# Tuning a nanobody against a PRC-barrel protein

The starting design is a nanobody modelled against a PRC-barrel domain-containing protein from a Chloroflexota bacterium.

Target sequence: MVGDRMFEDETSVAWRAMPRHAPVVGADGAEIGTAETLLADDDEDIFHGIVLKRKPGGEKVEIPARRITRITTRRVVTDLGPSDAQALPAYKEK

Starting nanobody: QVQLQESGGGLVQAGGSLRVSCAASGRTSSIQIMAWFRQAPGKEREFLAAMTSERYADYGDSVRGRFTISRDYAKNSVDLQLDGLRPEDTAVYYCAAARPINIELTPEDFDYWGQGTQVTVSS

Predicted complex (target, then binder):
């Protein structure tokens, strides 16, 4: 079913107001980790995505903006299924 | 810096189908959401459908189950398939795009608009 939205009672925020270490949830509502870093070009007002710190394990991976459905005052919501979440590209620091 | 152009409107009999298309050009990498609205004479613009992420779409209640939105990220386009058309669906259909992903899907939250394409449904 296309268009199924979770957490509709939460207040949406723009990507610049993403909460620090916000829980990140997949398509089924399960937490897949925390949002550690915005991937954005602030000068051009372009949101590229986020860095996810996986739960468990702590590995850092990238979630592209097109997979992010919504950001609220409480969390980041994605359309990632379990297999998608496991296939995310690694994020290399520095 | 983004330009949107609709196509595919026209005259169709009630019960028929039509596909409207919207092509985006310019600085399209900044577009987060593409959506369709419509406006009938004397009415406010009405939300129809939006792709809120790659796999999720949202629909207005009046068109849910009859209209289907799809987006092609490679072509920077969004289509709306209009099935089961009724005379009350007669309107100008507008493509819209927004940079922020956090919007309420109201006209005021969209940064870019097309010129619109007329859809007329005869009885």
């Amino acid at each position: 079913m296309v268009g199924d939205r979770m957490f509709e009672d939460e207040t949406s925020v723009a990507w610049r107001a993403m909460p620090r270490h916000a829980p990140v949830v997949g398509a089924d509502g399960a937490e897949i980790g925390t949002a550690e870093t915005l991937l954005a070009d602030d000068d051009e007002d372009i949101f590229h995505g986020i860095v996810l710190k996986r739960k468990p394990g702590g590995e850092k991976v990238e979630i592209p903006a097109r997979r992010i459905t919504r950001i609220t005052t409480r969390r980041v919501v994605t359309d990632l299924g379990p297999s998608d979440a496991q296939a995310l590209p690694a994020y290399k620091e520095k | 810096q983004v330009q949107l152009q609709e196509s595919g409107g026209g005259l169709v009999q009630a019960g028929g189908s039509l596909r409207v298309s919207c092509a985006a050009s310019g600085r399209t990498s900044s577009i987060q959401i593409m959506a369709w609205f419509r406006q009938a004479p004397g009415k406010e613009r009405e939300f129809l459908a939006a792709m809120t992420s790659e796999r999720y779409a949202d629909y207005g209640d009046s068109v849910r189950g009859r209209f289907t939105i799809s987006r092609d990220y490679a072509k920077n386009s969004v289509d709306l398939q209009l099935d089961g058309l009724r005379p009350e669906d007669t309107a100008v259909y507008y493509c819209a795009a927004a940079r922020p992903i956090n919007i309420e899907l109201t006209p005021e939250d969209f940064d870019y608009w097309g010129q619109g394409t007329q859809v007329t449904v005869s009885s």

Numbering runs sequentially along each chain, with no antibody scheme. All structures and outcomes here are computed predictions, untested by experiment.

The nanobody's CDR2 residues S53 to Y56 lie against target R66, R67, T69 and D79. In CDR3, I101 rests on hydrophobic target residues F47, I68 and I71, while N102 meets the target's S12–V13 loop. Binder R27, R55, D58 and R99 form salt bridges with target E44, D84, R5 and D45, respectively.

Each design mutates the nanobody and is compared with the reference, the best design so far. Mutations carry forward only when their design becomes the reference.

## CDR2 and its neighbouring loops

The first design combines Q32->L and S53->G. Q32 grazes target F47 and A65, while S53 hydrogen-bonds to target T69 and D79. Adding these mutations should make binding weaker. No reliable pose emerges. Losing the serine hydroxyl is a plausible cause, though the leucine could also contribute.

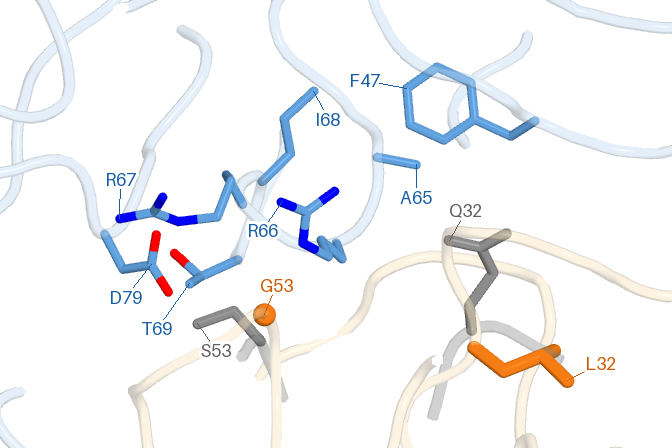
S53->G and Q32->L near target F47, A65, T69 and D79, with old side chains in gray, new ones in orange and target residues in blue. These views use one predicted model apiece and draw its polar contacts as dashes; the text goes by what most predictions agree on, which may be fewer bonds.

Next come D58->W, which removes the salt bridge to target R5, and E104->Q, at a residue that only brushes target S12. What they produce is weaker predicted binding. The complex has no dependable pose, so the bulky tryptophan and the lost charges cannot be judged separately.

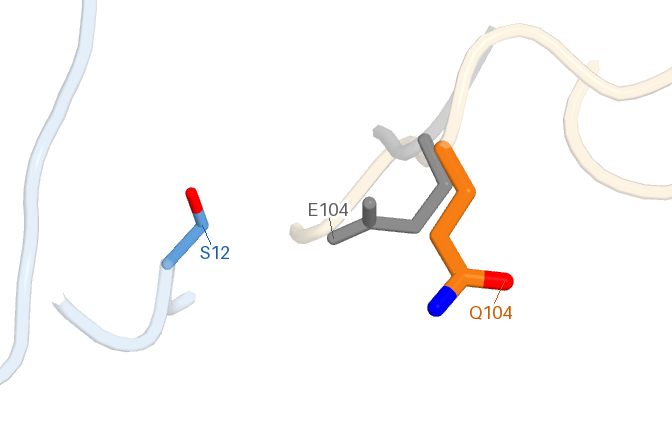
E104->Q near target S12, with the variant laid onto the earlier pose.

Y56->G removes a ring that lies against target T69 and D79. With glycine in place, the binder is predicted to underperform the reference. Its placement becomes uncertain, suggesting that the ring helps seat CDR2.

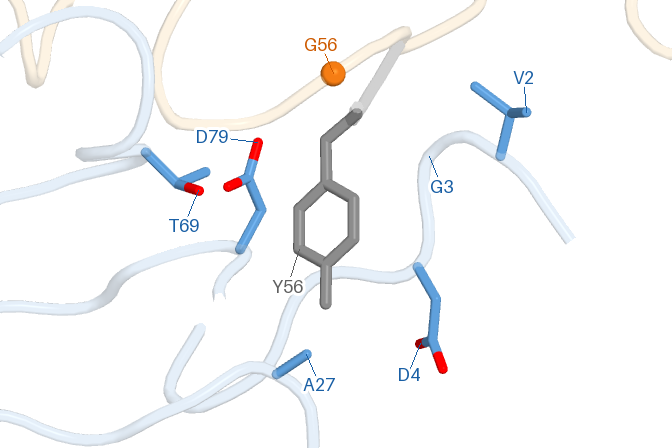
Y56->G near target D4, T69 and D79, overlaid on the earlier pose.

T52->I changes a residue at the edge of contact with target I68 and T69. Following this mutation, the complex shows greatly improved predicted binding, and the design becomes the reference. I52 packs against target T69, and binder I101 trades target F47 for T69. The larger, nonpolar side chain probably fills space that threonine leaves open.

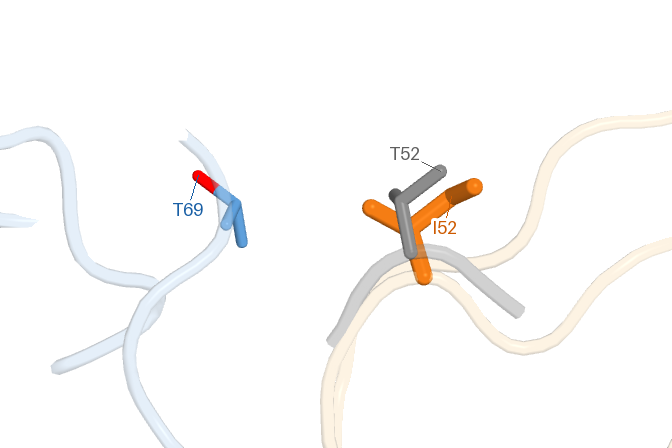
T52->I beside target T69.

Y56->T is paired with N102->V. In the new reference, Y56 covers target G3, D4 and T69 and hydrogen-bonds to the D4 backbone, while N102 bonds to the backbone of target V13 and I71. Adding this pair should weaken binding. T56 keeps only T69, V102 has no lasting contact, and binder I101 loses target I68 and T69. Threonine lacks tyrosine's reach and valine's side chain cannot hydrogen-bond, so either may be responsible.

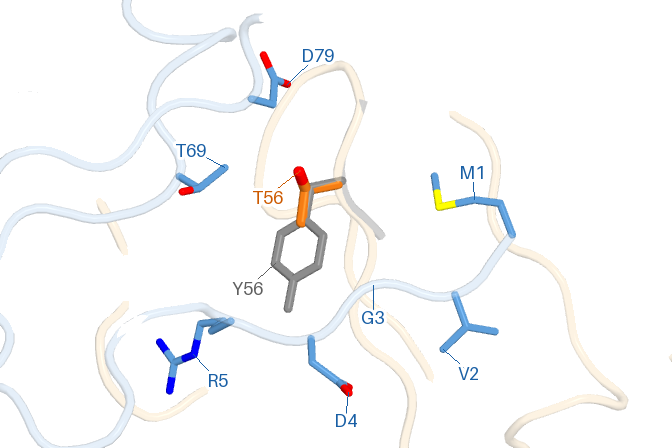
Y56->T near target G3, D4 and T69.

R55->N and Y56->Q alter adjacent residues. R55 lies against target R67, despite their like charges, and D79, and forms a salt bridge with D84; Y56 spans target G3, D4 and T69. The predicted result is much weaker binding. No convincing pose remains, perhaps because the two amides replace neither the charge nor the ring.

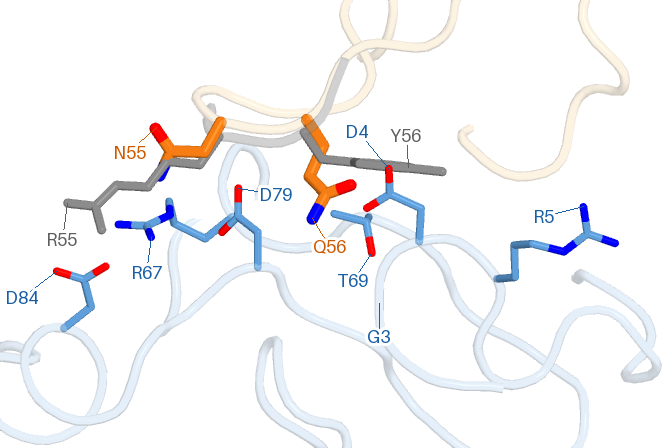
R55->N and Y56->Q near target D4, R67, T69, D79 and D84.

S53->T adds a methyl group to a serine that sits against target T69 and hydrogen-bonds to D79. With threonine here, the binder is expected to fall far below the reference. The pose is unresolved even though the hydroxyl survives, which suggests little room for a branched side chain.

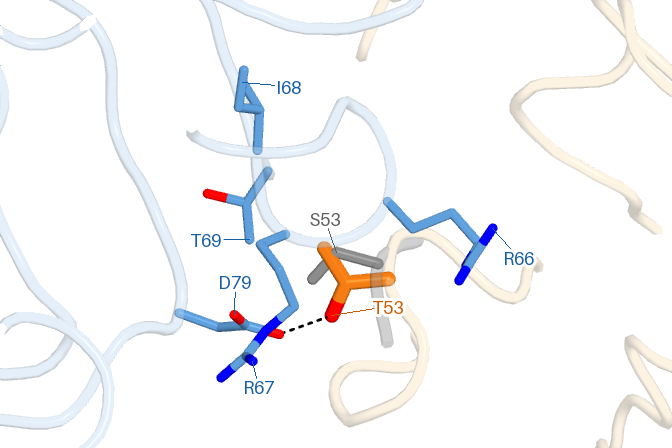
S53->T near target R67, T69 and D79.

## The E44–I46 edge and the outlying charges

S29->G and S30->V change two CDR1 serines that skim target I46. Following these mutations, modelled binding improves, giving a new reference. G29 still skims I46, V30 lightly meets target E44, D45 and I46, and binder I101 loses target I68 and T69. These contacts do not clearly explain the gain, although glycine's flexibility or valine's nonpolar surface might help the loop settle.

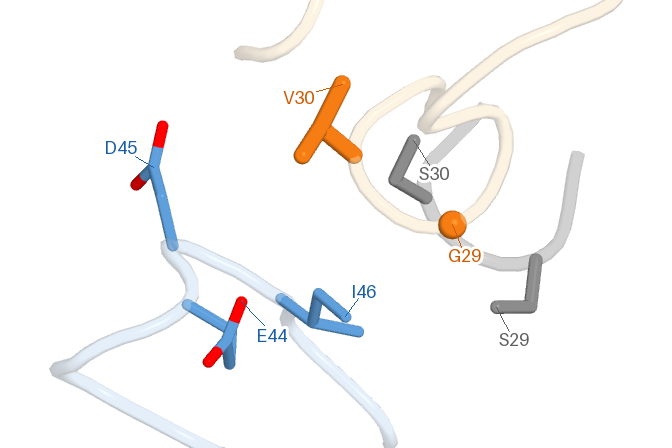
S29->G and S30->V beside target E44, D45 and I46.

D58->P and R99->N remove the salt bridges to target R5 and D45, respectively. Adding both should leave binding about the same, so the reference stays. P58 makes no stable contact, while N99 hydrogen-bonds to target W15. That bond, or a stiffer backbone at the proline, may offset what is lost.

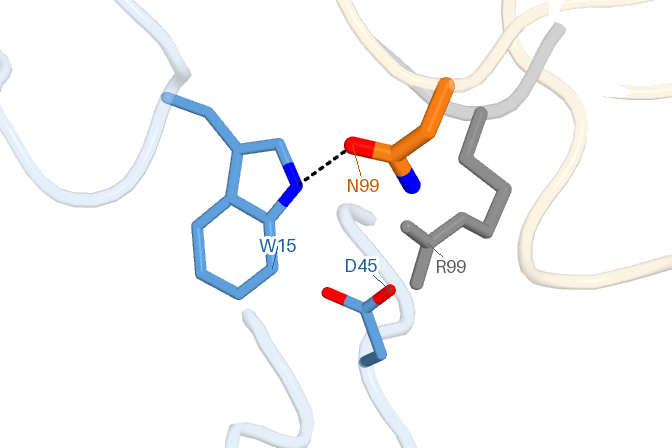
R99->N near target W15 and D45.

R27->T and G29->R move an arginine along CDR1. R27 holds target E44 through a salt bridge and a bond to its backbone, whereas G29 just reaches target I46. What this produces is weaker predicted binding. R29 takes over the salt bridge, but T27 loses contact. The backbone bond or glycine's flexibility may matter as well as the charge pair.

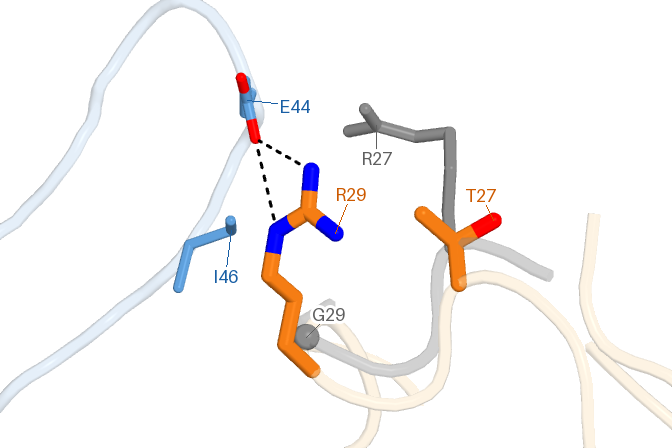
R27->T and G29->R near target E44 and I46.

R99->N is now tried alone, again removing the salt bridge to target D45. With it in place, the binder is predicted to trail the reference. N99 only grazes target W15 and D45. The salt bridge therefore seems useful, and D58->P may have compensated in the earlier pair.

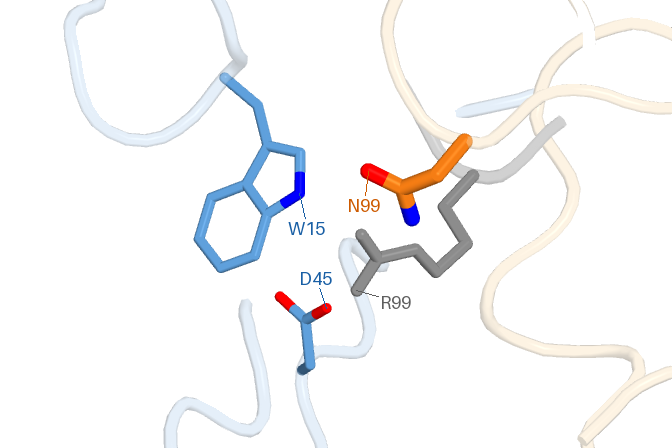
R99->N alongside target W15 and D45.

E54->D comes with N102->K. E54 packs against target R66 and R67, forms a salt bridge with R66 and makes backbone hydrogen bonds with R66 and D79. N102 has no persistent contact in this reference. Following these mutations, predicted binding is severely impaired. No trustworthy pose is found. Aspartate may be too short to preserve the network, though the lysine cannot be excluded.

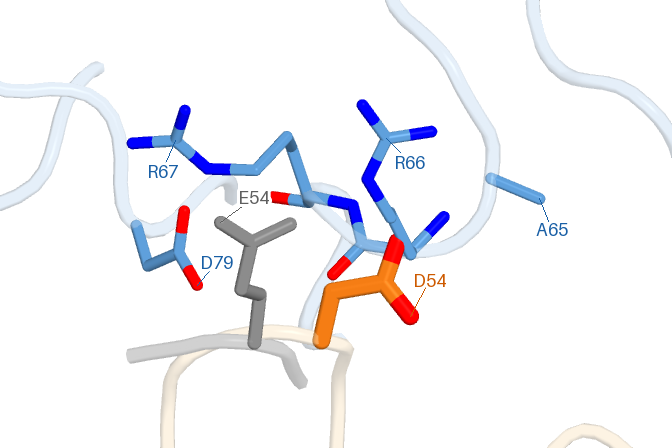
E54->D near target R66, R67 and D79, overlaid on the earlier pose.

R27->Y replaces the arginine that grips both the side chain and backbone of target E44. Adding it should make binding much weaker. The binder has no well-defined placement, consistent with this acidic edge favoring a long, positive partner.

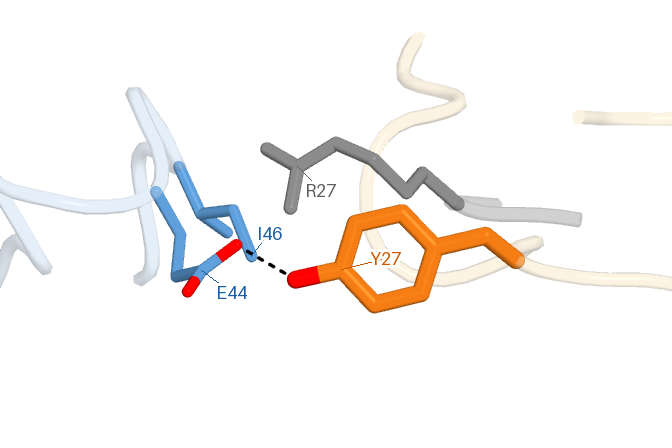
R27->Y near target E44 and I46.

## Around target D4, F47 and T69

I52->R and D58->P change the residue resting on target T69 and the one paired with target R5. Together they produce tighter predicted binding and become the reference. R52 still packs on T69, and P58 makes no lasting contact. Binder Y56 gains a hydrogen bond to target D4, Q32 exchanges its bond to the target A65 backbone for packing on F47, and I101 shifts from target I71 to I68. Arginine's long stem can plausibly stand in for isoleucine, and proline may steady the backbone, but neither is isolated here.

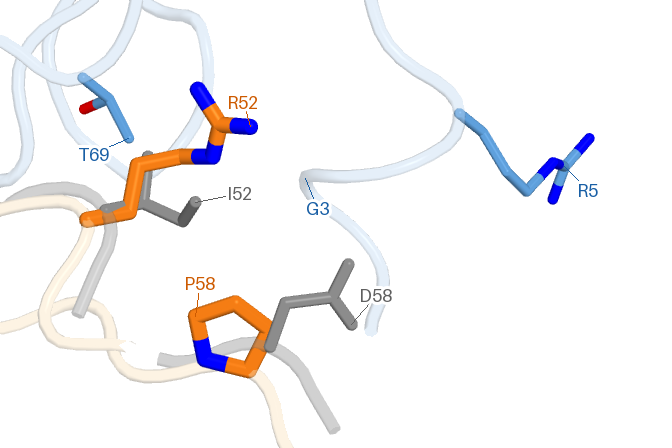
I52->R and D58->P near target G3, R5 and T69.

Q32->N shortens the side chain now lying on target F47. With asparagine in place, the binder is predicted to outperform the reference and replaces it. N32 touches target W15, F47 and A65 only lightly. Binder I101 leaves target I68 for W15 and I71, and R52 leaves target T69 and now pairs with D4. The smaller amide may let the surrounding loops fit better.

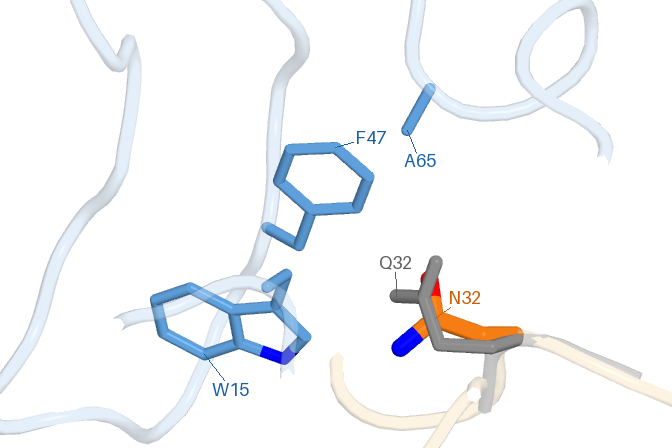
Q32->N near target W15, F47 and A65.

R52->Y is combined with S53->P. R52 packs on target D4 and forms a salt bridge with it, while S53 nestles against target R67 and T69 and hydrogen-bonds to T69 and D79. Following these mutations, the complex shows sharply impaired predicted binding. There is no credible pose. Both the charge and the serine hydroxyl are gone, and proline may also distort the loop.

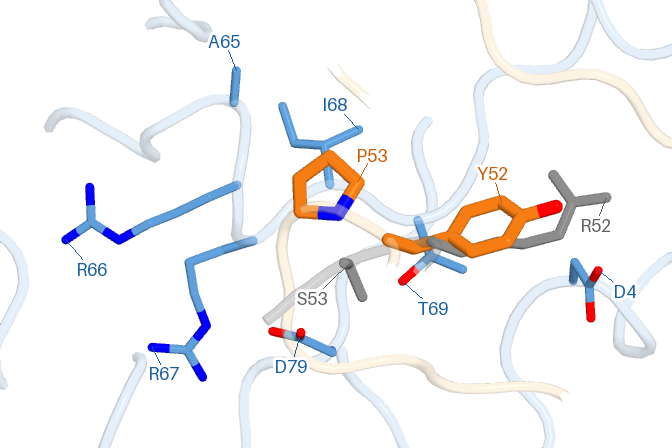
R52->Y and S53->P near target D4, R67, T69 and D79, overlaid on the earlier pose.

S53->K puts a long, positive side chain where serine bonds to target T69 and D79. This should weaken binding greatly. No clear pose results. Lysine could in principle pair with D79, but it probably crowds the site and sits too near target R67.

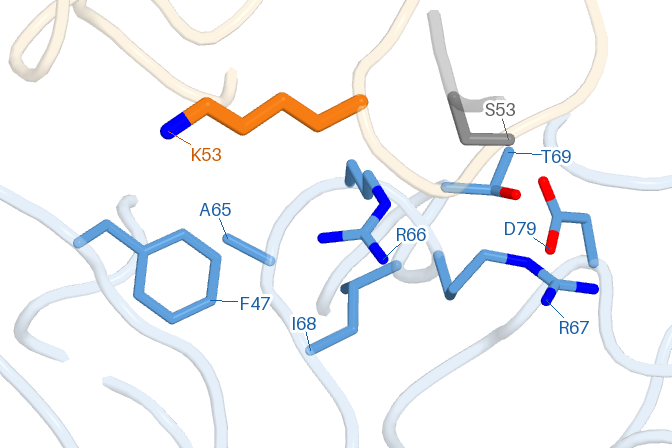
S53->K near target R66, R67, T69 and D79, overlaid on the earlier pose.

R52->N swaps the partner of target D4 for a short, neutral amide. What it produces is far weaker predicted binding. The pose is uncertain, and asparagine likely offers neither arginine's charge and reach nor isoleucine's nonpolar packing.

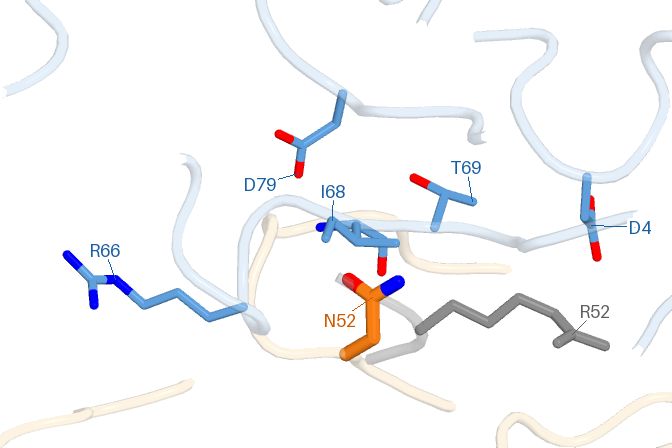
R52->N near target D4, T69 and D79, overlaid on the earlier pose.

R52->F and Y56->G change two residues that contact target D4, with Y56 also lying on T69. With both in place, the binder is expected to underperform the reference by a wide margin. No reliable pose appears. Y56->G was already unfavorable alone, so phenylalanine's share is unclear.

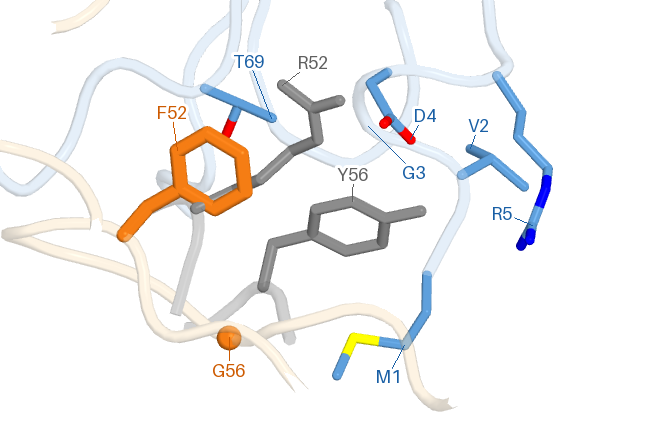
R52->F and Y56->G near target G3, D4 and T69, overlaid on the earlier pose.

## What this target wants from a binder

The best design carries S29->G, S30->V, Q32->N, T52->R and D58->P. It is predicted to bind far better than the starting nanobody, with a confidently modelled interface.

Final nanobody: QVQLQESGGGLVQAGGSLRVSCAASGRTGVINIMAWFRQAPGKEREFLAAMRSERYAPYGDSVRGRFTISRDYAKNSVDLQLDGLRPEDTAVYYCAAARPINIELTPEDFDYWGQGTQVTVSS

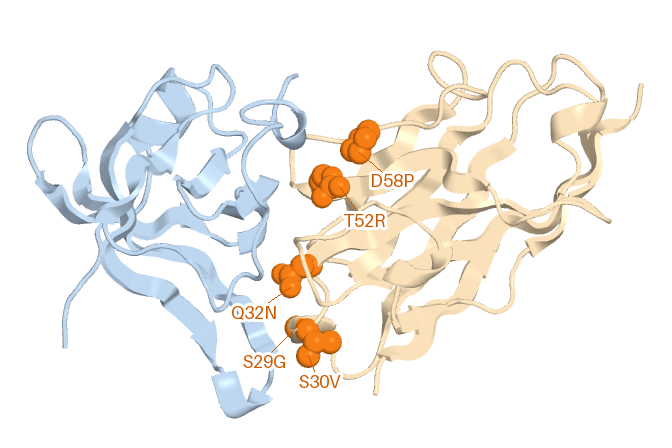
The final complex, with the target in pale blue, the binder in pale orange and side chains that differ from the start as orange spheres.

The predictions favor an interface centred on CDR2. Binder position 53 suits a small, unbranched serine that bonds to target T69 and D79. Position 56 suits a tyrosine spanning target D4 and T69. Between them, E54 and R55 complement target R66 and D84, although each was changed only alongside another mutation. Position 52 does well with isoleucine against target T69 or, in the final setting with P58, arginine against target D4.

Around this centre, the predictions favor binder arginines at 27 and 99 facing target E44 and D45, a short amide at 32, and the G29–V30 pair, with V30 ending up against target D45. Binder I101 supplies hydrophobic contact with target W15 and I71, N102 lies along target S12 to A14, and framework Y73 rests on target R66. The salt bridge to target R5 appears dispensable when position 58 is proline.

The predictions argue against enlarging S53, shrinking Y56, putting asparagine at 52, or removing the positive charges that face the target's E44–D45 edge. Aromatic residues at 52 also fare poorly, though they appear only in double mutants.